Client: The target is mRNA interferase: MIGEYKRYDVVLIDFGENTIGSEQDGIRPAIIIQNDKGNIFSSTTIAMPITSNIKHLNQPTHALLKKSKENGLPYNSMILAECLRQVSEKRIIKKMGAIKNKEMREKIKEIYLANFEG

The starting nanobody, numbered sequentially, is: QVQLVESGGGLVQAGGSLRLSCAVSGRISSGNVLGWFRQAPGKEREFVAGIRVADGTIYVADSAKGRFTISRDNAKNSVYLQMDSLKPEDTALYYCAAILNEPGYSPDHENYVAYWGQGTQVTVSS

Predicted starting complex, target first:
């Protein structure tokens, strides 16, 4: 397992089918948030799902992610830090793009910490 | 593991009809659309039509509206594209696709295609 996927990559992930509960399931875009040492040494990574269903944007664990050529998203979307999940790299279907903007990367750290701090 | 296998392509005269089939093996998420893209020579691949797995919502590109009909047979796990009133500009390689789609948006973005078929050629002669 080589470092094919890096933190801040935007990927399409198959989270699988879940007929029980309200967990995120199915195929969704997501952002890799596991640090790159973890990405090199593990066959799993940590990702935050993305949705184009923008609701409750003022929630501290949510962040707007505007579509761009760089990130590969076809729609303005919202990152769901409270829904972060460990996934096998085998669930990653393709890389769509990456987040390179410094301000957006800082926002991702903020929403991650907001979930931790409560 | 999802595989999509198209059939039913061929040569047809303008004004004629063809029915494309896509056999789906494996599990398709309920949040997906099953549908068709096409690529004409020298052009970018474009969305044609799709049907949402969860509720049967139908999406049809403007170029195909009124002429193409998409349907799904759950028992056979298959998707069909009935193409009527064919025009030479419909000549293309037609791909079955499993497409991520969110409610309120069209499933017409290639970056959201999770799985592609191999394609079936449709040629419409004048």
């Amino acid at each position: 397992m080589i470092g094919e996927y890096k933190r801040y990559d935007v990927v399409l992930i198959d989270f699988g089918e879940n007929t029980i509960g309200s967990e995120q399931d199915g195929i969704r875009p997501a952002i890799i948030i596991q640090n790159d040492k973890g990405n090199i040494f593990s066959s799993t990574t940590i990702a935050m799902p993305i949705t184009s269903n923008i609701k409750h944007l003022n929630q501290p664990t949510h962040a707007l992610l505007k579509k761009s050529k760089e990130n590969g998203l076809p729609y303005n979307s919202m990152i769901l830090a409270e829904c972060l999940r460990q996934v096998s790299e085998k669930r990653i279907i393709k890389k769509m793009g990456a987040i390179k903007n410094k301000e957006m990367r800082e926002k991702i750290k903020e929403i991650y910490l907001a979930n931790f701090e409560g | 593991q999802v595989q999509l296998v198209e059939s039913g392509g061929g040569l047809v005269q303008a004004g004629g009809s063809l029915r494309l089939s896509c056999a789906v093996s494996g599990r398709i998420s309920s949040g997906n659309v099953l549908g068709w893209f096409r690529q004409a020579p020298g052009k970018e691949r474009e969305f044609v039509a799709g049907i949402r797995v969860a509720d049967g919502t139908i999406y049809v590109a403007d170029s195909a509206k009124g002429r193409f009909t998409i349907s799904r047979d759950n028992a056979k796990n298959s998707v069909y594209l009935q193409m009527d009133s064919l025009k030479p500009e419909d000549t293309a390689l037609y791909y079955c696709a499993a497409i991520l789609n969110e409610p309120g948006y069209s499933p017409d973005h290639e970056n959201y295609v999770a799985y592609w078929g191999q394609g079936t050629q449709v040629t419409v002669s004048s």

Consultant: All structures and binding outcomes here are computed predictions, with no measurements behind them.

Client: The first step is L100F in CDR3, where Leu100 rests against the target's Ile27 and Arg28. How does the mutant compare with the starting binder?

Consultant: It is predicted to bind better and becomes the template for further mutations. Phe100 keeps both contacts and adds target Pro29, while binder Asn32 and Tyr115 pick up contacts with target Ile27. The broad ring probably covers this patch more fully.

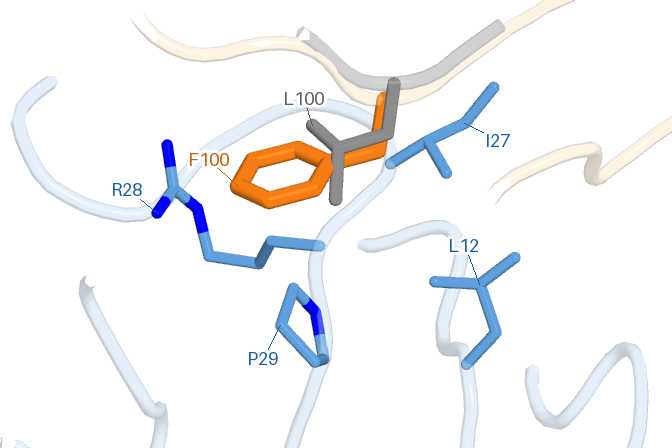
L100F, with the old side chain gray, the new one orange, and target Leu12, Ile27, Arg28 and Pro29 blue. Here and below, any dashes link polar atoms that lie close in one sampled model; the description keeps to bonds found in a majority of the models.

Client: Asn111 in CDR3 hydrogen-bonds to the backbone of target Gly72 and, through its own backbone, to target Lys94. Would N111S be a gain or a loss?

Consultant: Neither, by prediction, so the template stays. Serine gives up the Gly72 bond, which appears dispensable, and retains the link to Lys94.

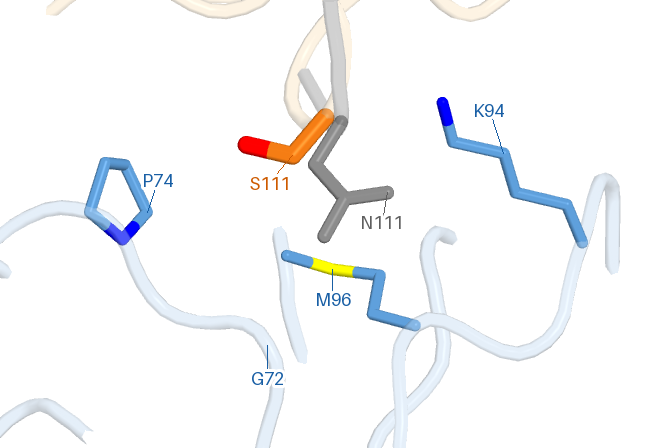
N111S beside target Gly72, Pro74, Lys94 and Met96.

Client: Tyr115 in CDR3 lies against target Asp14, Ile27 and Ile93 and hydrogen-bonds to Asp14. Is the Y115N variant a stronger or weaker binder?

Consultant: Weaker in the model, so Tyr115 remains. Asparagine makes no lasting target contact, and binder Asn32 loses its hold on Ile27 too. The small amide probably cannot span the distance the ring does.

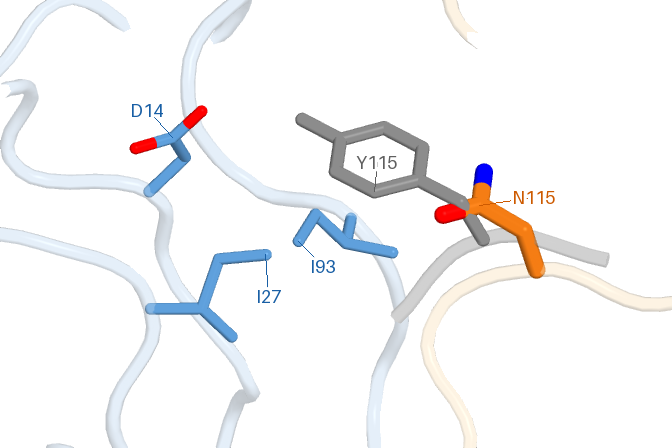
Y115N with target Asp14, Ile27 and Ile93.

Client: Our Phe100 covers target Ile27, Arg28 and Pro29. Does F100W make the binder stickier?

Consultant: No, it is predicted to be far less sticky, and we keep phenylalanine. Tryptophan touches the same residues. Binder Glu102 leaves target Thr51, and binder Ser30 gains a backbone bond to target Glu17. Those shifts hardly explain so large a drop, though the bigger ring may fit poorly.

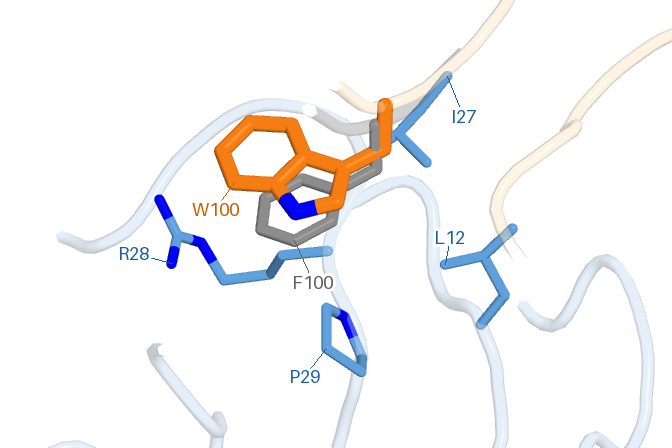
F100W with target Leu12, Ile27, Arg28 and Pro29.

Client: Tyr112 in CDR3 nestles among target Pro29, Pro74, Tyr75 and Met96. Would Y112R be a step backward?

Consultant: Yes, predicted binding worsens greatly, and the mutation is dropped. The binder can no longer be placed reliably, so there are no new contacts to describe. This largely nonpolar patch likely suits an aromatic ring much better than a flexible, charged side chain.

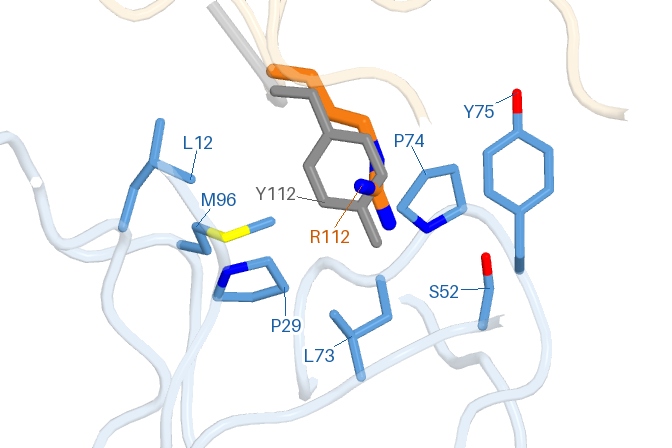
Y112R amid target residues including Pro29, Pro74, Tyr75 and Met96.

Client: Ser106 in CDR3 makes a backbone hydrogen bond to target Tyr75. After S106I, how does the binder compare with the template?

Consultant: It is expected to bind comparably, and serine stays. Isoleucine keeps the bond and adds nothing, suggesting that the backbone does the work here.

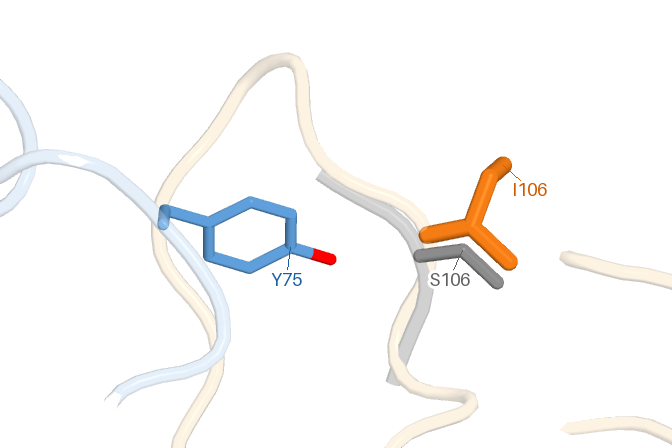
S106I next to target Tyr75.

Client: Back to our Asn111, with its bonds to target Gly72 and Lys94. Would N111F be a gain or a loss?

Consultant: A large predicted loss, so the template is unchanged. Only the backbone bond to Lys94 survives. Serine loses the Gly72 bond harmlessly, so the likelier problem is accommodating a bulky, nonpolar ring.

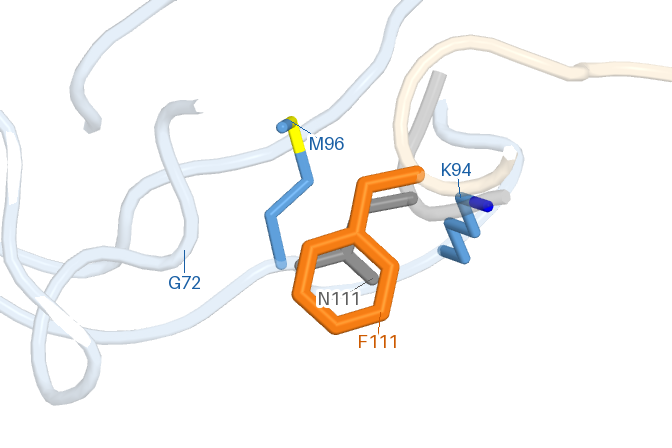
N111F near target Gly72, Lys94 and Met96.

Client: The next step pairs S29R and G31N in CDR1. Ser29 only grazes target Glu17, Asp25 and Gly26, and Gly31 has no consistent contact. Is this variant stronger or weaker?

Consultant: Stronger, as modelled, and both mutations enter the template. Arg29 lies along target Asp14, Gly16, Glu17, Gly26 and Ile27, forming a salt bridge with Asp14. Asn31 meets Gly26 and hydrogen-bonds to the Ile27 backbone. Binder Ser30 gains bonds to Glu17, although binder Arg27 stops packing there and binder Asn32 loses its grip on Ile27. Charge pairing and backbone bonding may both help, but this step cannot apportion the credit.

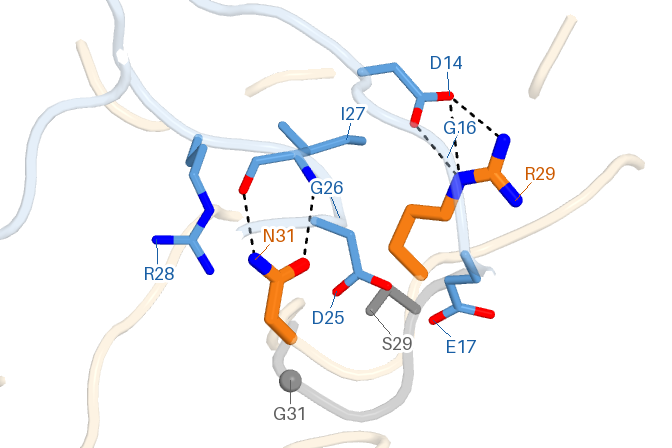
S29R and G31N with target Asp14, Gly16, Glu17 and Asp25 through Arg28.

Client: Asn32 in CDR1 now just brushes target Ile27. Does N32L make the binder stickier?

Consultant: Yes, it is predicted to be stickier, and this becomes the template. Leu32 settles against Ile27, as does binder Tyr115, while binder Phe100 gives up that contact. Our Asn111 also gains a bond to the backbone of target Met96. Leucine is plausibly a better partner for a hydrophobic isoleucine than a polar amide that has lost its hydrogen bond.

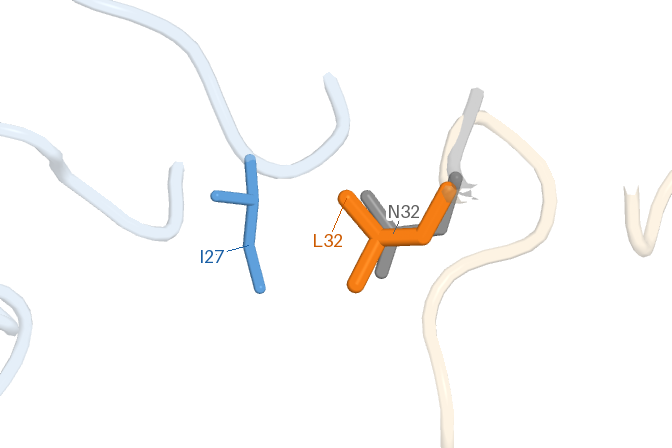
N32L beside target Ile27.

Client: Our Asn31 touches target Gly26 and bonds to the backbone of target Ile27. Would N31M be a step backward?

Consultant: Yes, computed binding worsens, so asparagine stays. Methionine touches both residues but lacks the hydrogen bond. Binder Arg29 also stops packing against target Asp14 and Gly26, and binder Ser30 loses its backbone bond to target Glu17. Gains elsewhere, including a salt bridge from binder Arg27 to Glu17, apparently fail to compensate.

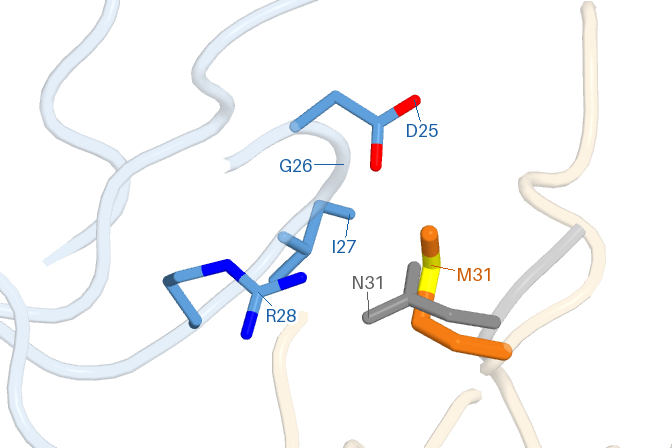
N31M with target Asp25, Gly26, Ile27 and Arg28.

Client: N31H replaces that same asparagine, with the same contacts at stake. How does it compare with the template?

Consultant: It is predicted to bind worse and is set aside. Histidine touches target Gly26 and Ile27 and preserves the hydrogen bond, yet our Arg29 and Ser30 suffer the same losses as with methionine. The bond alone seems insufficient, perhaps because a larger side chain displaces its loop neighbours.

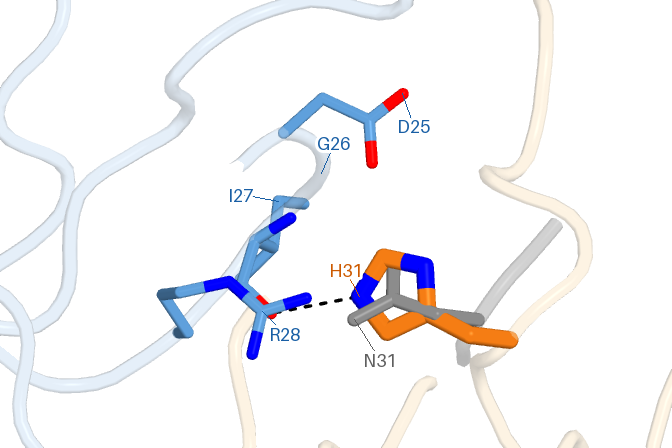
N31H with target Asp25, Gly26, Ile27 and Arg28.

Client: Ser30 in CDR1 hydrogen-bonds to target Glu17 through both backbone and side chain. Would S30N be a gain or a loss?

Consultant: Neither in the model, so we keep serine. Of the two bonds, only the backbone one remains. Binder Arg27 gains a salt bridge to Glu17 and binder Glu102 packs against target Thr51, possibly offsetting the loss.

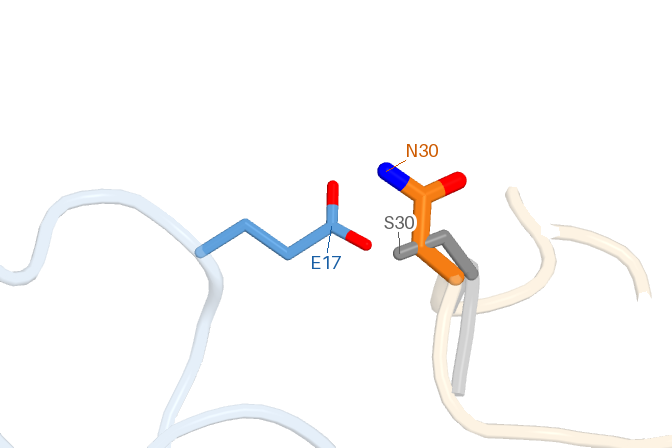
S30N next to target Glu17.

Client: Now R29W with Y105T. Our Arg29 forms a salt bridge with target Asp14 and also lines Gly16, Glu17, Gly26 and Ile27. Tyr105 in CDR3 touches target Ser52 and Tyr75 and bonds to the Ser52 backbone. Is the variant stronger or weaker?

Consultant: Neither, it is predicted to be about on par, and the template stands. Trp29 covers the same residues, with a hydrogen bond to Asp14 replacing the salt bridge. Thr105 retains only Tyr75. Coverage may matter more than charge at position 29, though the mutations could mask each other.

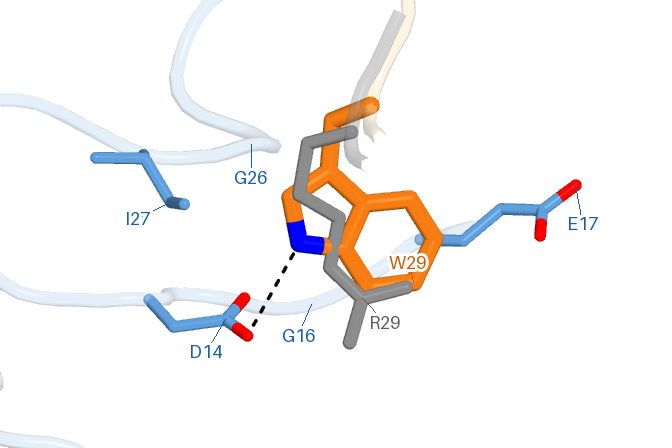
R29W with target Asp14, Gly16, Glu17, Gly26 and Ile27.

Client: Our Asn111 now touches target Gly72 and Met96 and bonds to both backbones, alongside its link to target Lys94. Does N111S make this template stickier?

Consultant: No, about equally sticky by prediction, so asparagine remains. Serine keeps the Gly72 and Lys94 bonds but loses the packing and the Met96 bond. A small polar residue again seems sufficient.

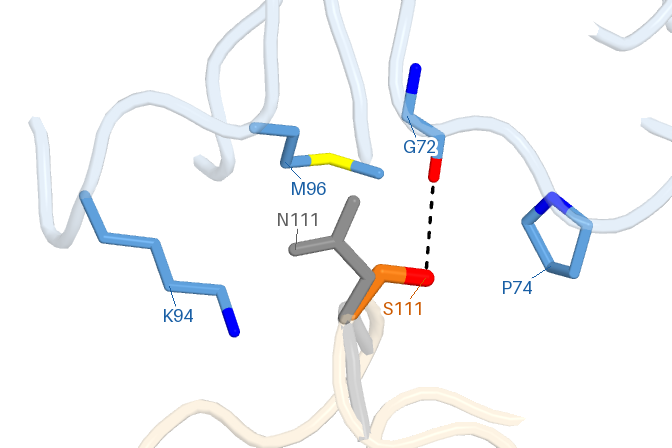
N111S with target Gly72, Pro74, Lys94 and Met96.

Client: Would N31V be a step backward, given our Asn31's contact with target Gly26 and bond to target Ile27?

Consultant: Yes, modelled binding worsens sharply, and valine is rejected. It scarcely reaches Ile27. Binder Ser30 loses both bonds to target Glu17, and binder Ala114 leaves Ile27, although our Phe100 regains it. Valine's side chain cannot hydrogen-bond, and its branching near the backbone may distort the loop.

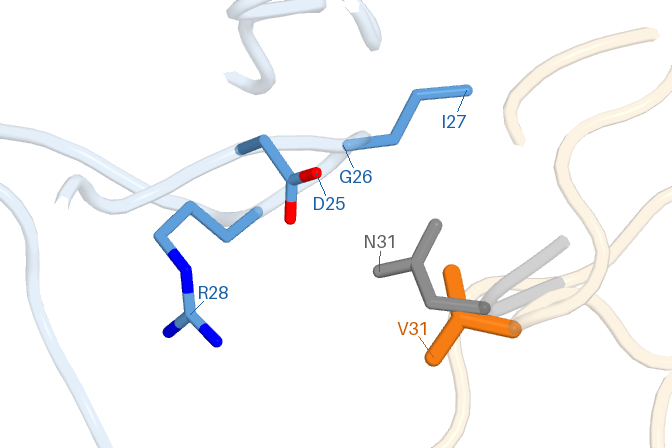
N31V with target Asp25, Gly26, Ile27 and Arg28.

Client: Our Tyr105 lies against target Ser52 and Tyr75, bonding to the Ser52 backbone. Following Y105L, how does the binder compare?

Consultant: It is expected to bind comparably, leaving the template as it is. Leucine holds only Tyr75, and binder Glu102 shifts its packing from target Ser52 to Thr51. As with threonine, touching Tyr75 appears to be enough.

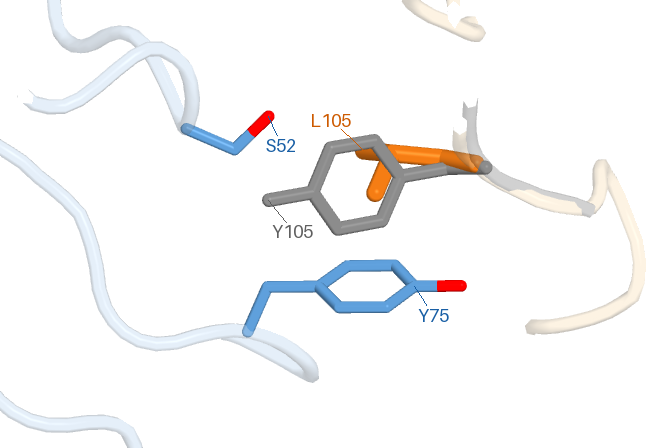
Y105L beside target Ser52 and Tyr75.

Client: This step combines S30L and A114V. Our Ser30 has its bonds to target Glu17, and Ala114 in CDR3 sits against target Ile27 and Ile93. A gain or a loss?

Consultant: A predicted loss, so neither is kept. Leu30 retains only the backbone bond, while Val114 touches the same residues as alanine. Binder Arg27 gains a salt bridge to Glu17, but our Asn111 loses its bond to target Met96. The missing hydroxyl or added bulk at either site could be responsible.

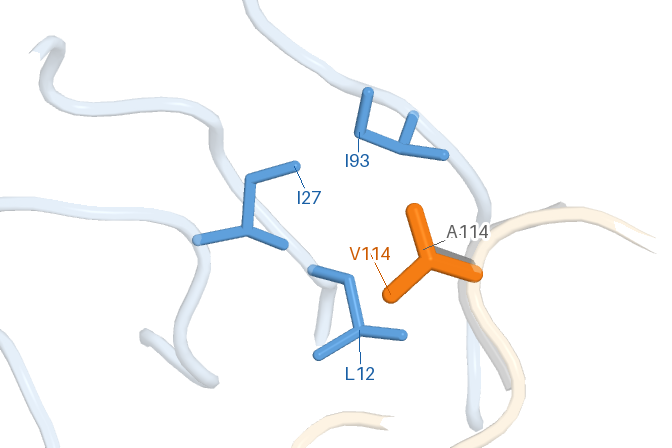
A114V with target Leu12, Ile27 and Ile93.

Client: Our Ser106 still has its backbone bond to target Tyr75. Is the S106T variant stronger or weaker?

Consultant: Neither, it is computed to be about level, and serine stays. The bond persists, while binder Glu102 adds packing with target Thr51 and a bond to the backbone of target Asn53. As with isoleucine, the side chain at 106 seems to matter little.

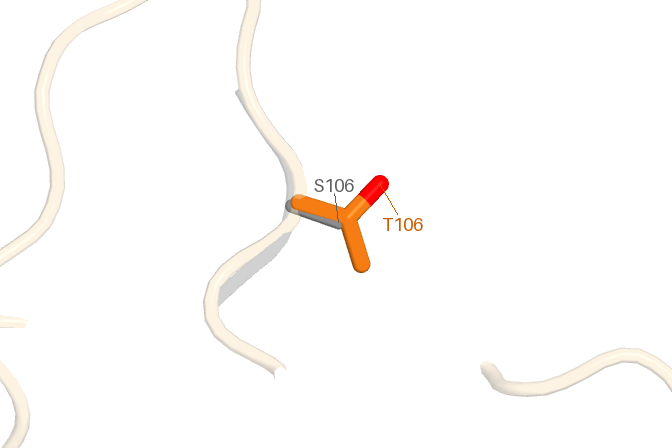
S106T, with no target residue near enough to be drawn.

Client: Which design comes out best overall?

Consultant: The one carrying S29R, G31N, N32L and L100F, which has a confidently modelled interface and is predicted to bind far better than the start: QVQLVESGGGLVQAGGSLRLSCAVSGRIRSNLVLGWFRQAPGKEREFVAGIRVADGTIYVADSAKGRFTISRDNAKNSVYLQMDSLKPEDTALYYCAAIFNEPGYSPDHENYVAYWGQGTQVTVSS

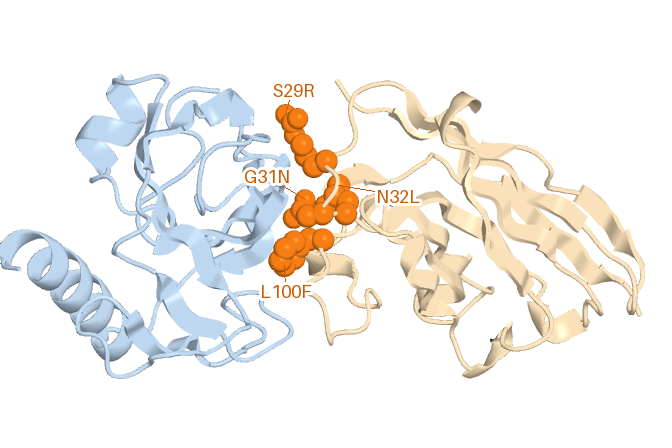
The final complex, with the target pale blue, the binder pale orange and side chains that differ from the start as orange spheres.

Client: What does this target want from a binder?

Consultant: The predictions favor hydrophobic cover around target Ile27 through Pro29, supplied by binder Leu32, Phe100, Ala114 and Tyr115, and an aromatic Tyr112 against target Pro29, Pro74, Tyr75 and Met96. In CDR1, they favor a large residue at 29 that can bond to target Asp14, a small polar one at 30 facing target Glu17, and asparagine at 31 to meet the Ile27 backbone.

CDR3 also supplies backbone bonds to target Tyr75 and Lys94, and its positions 105 and 106 tolerate the substitutions tried. The predictions argue against tryptophan at 100, phenylalanine at 111, arginine at 112, asparagine at 115, methionine, histidine or valine at 31, and enlarging 30 and 114 together with nonpolar side chains.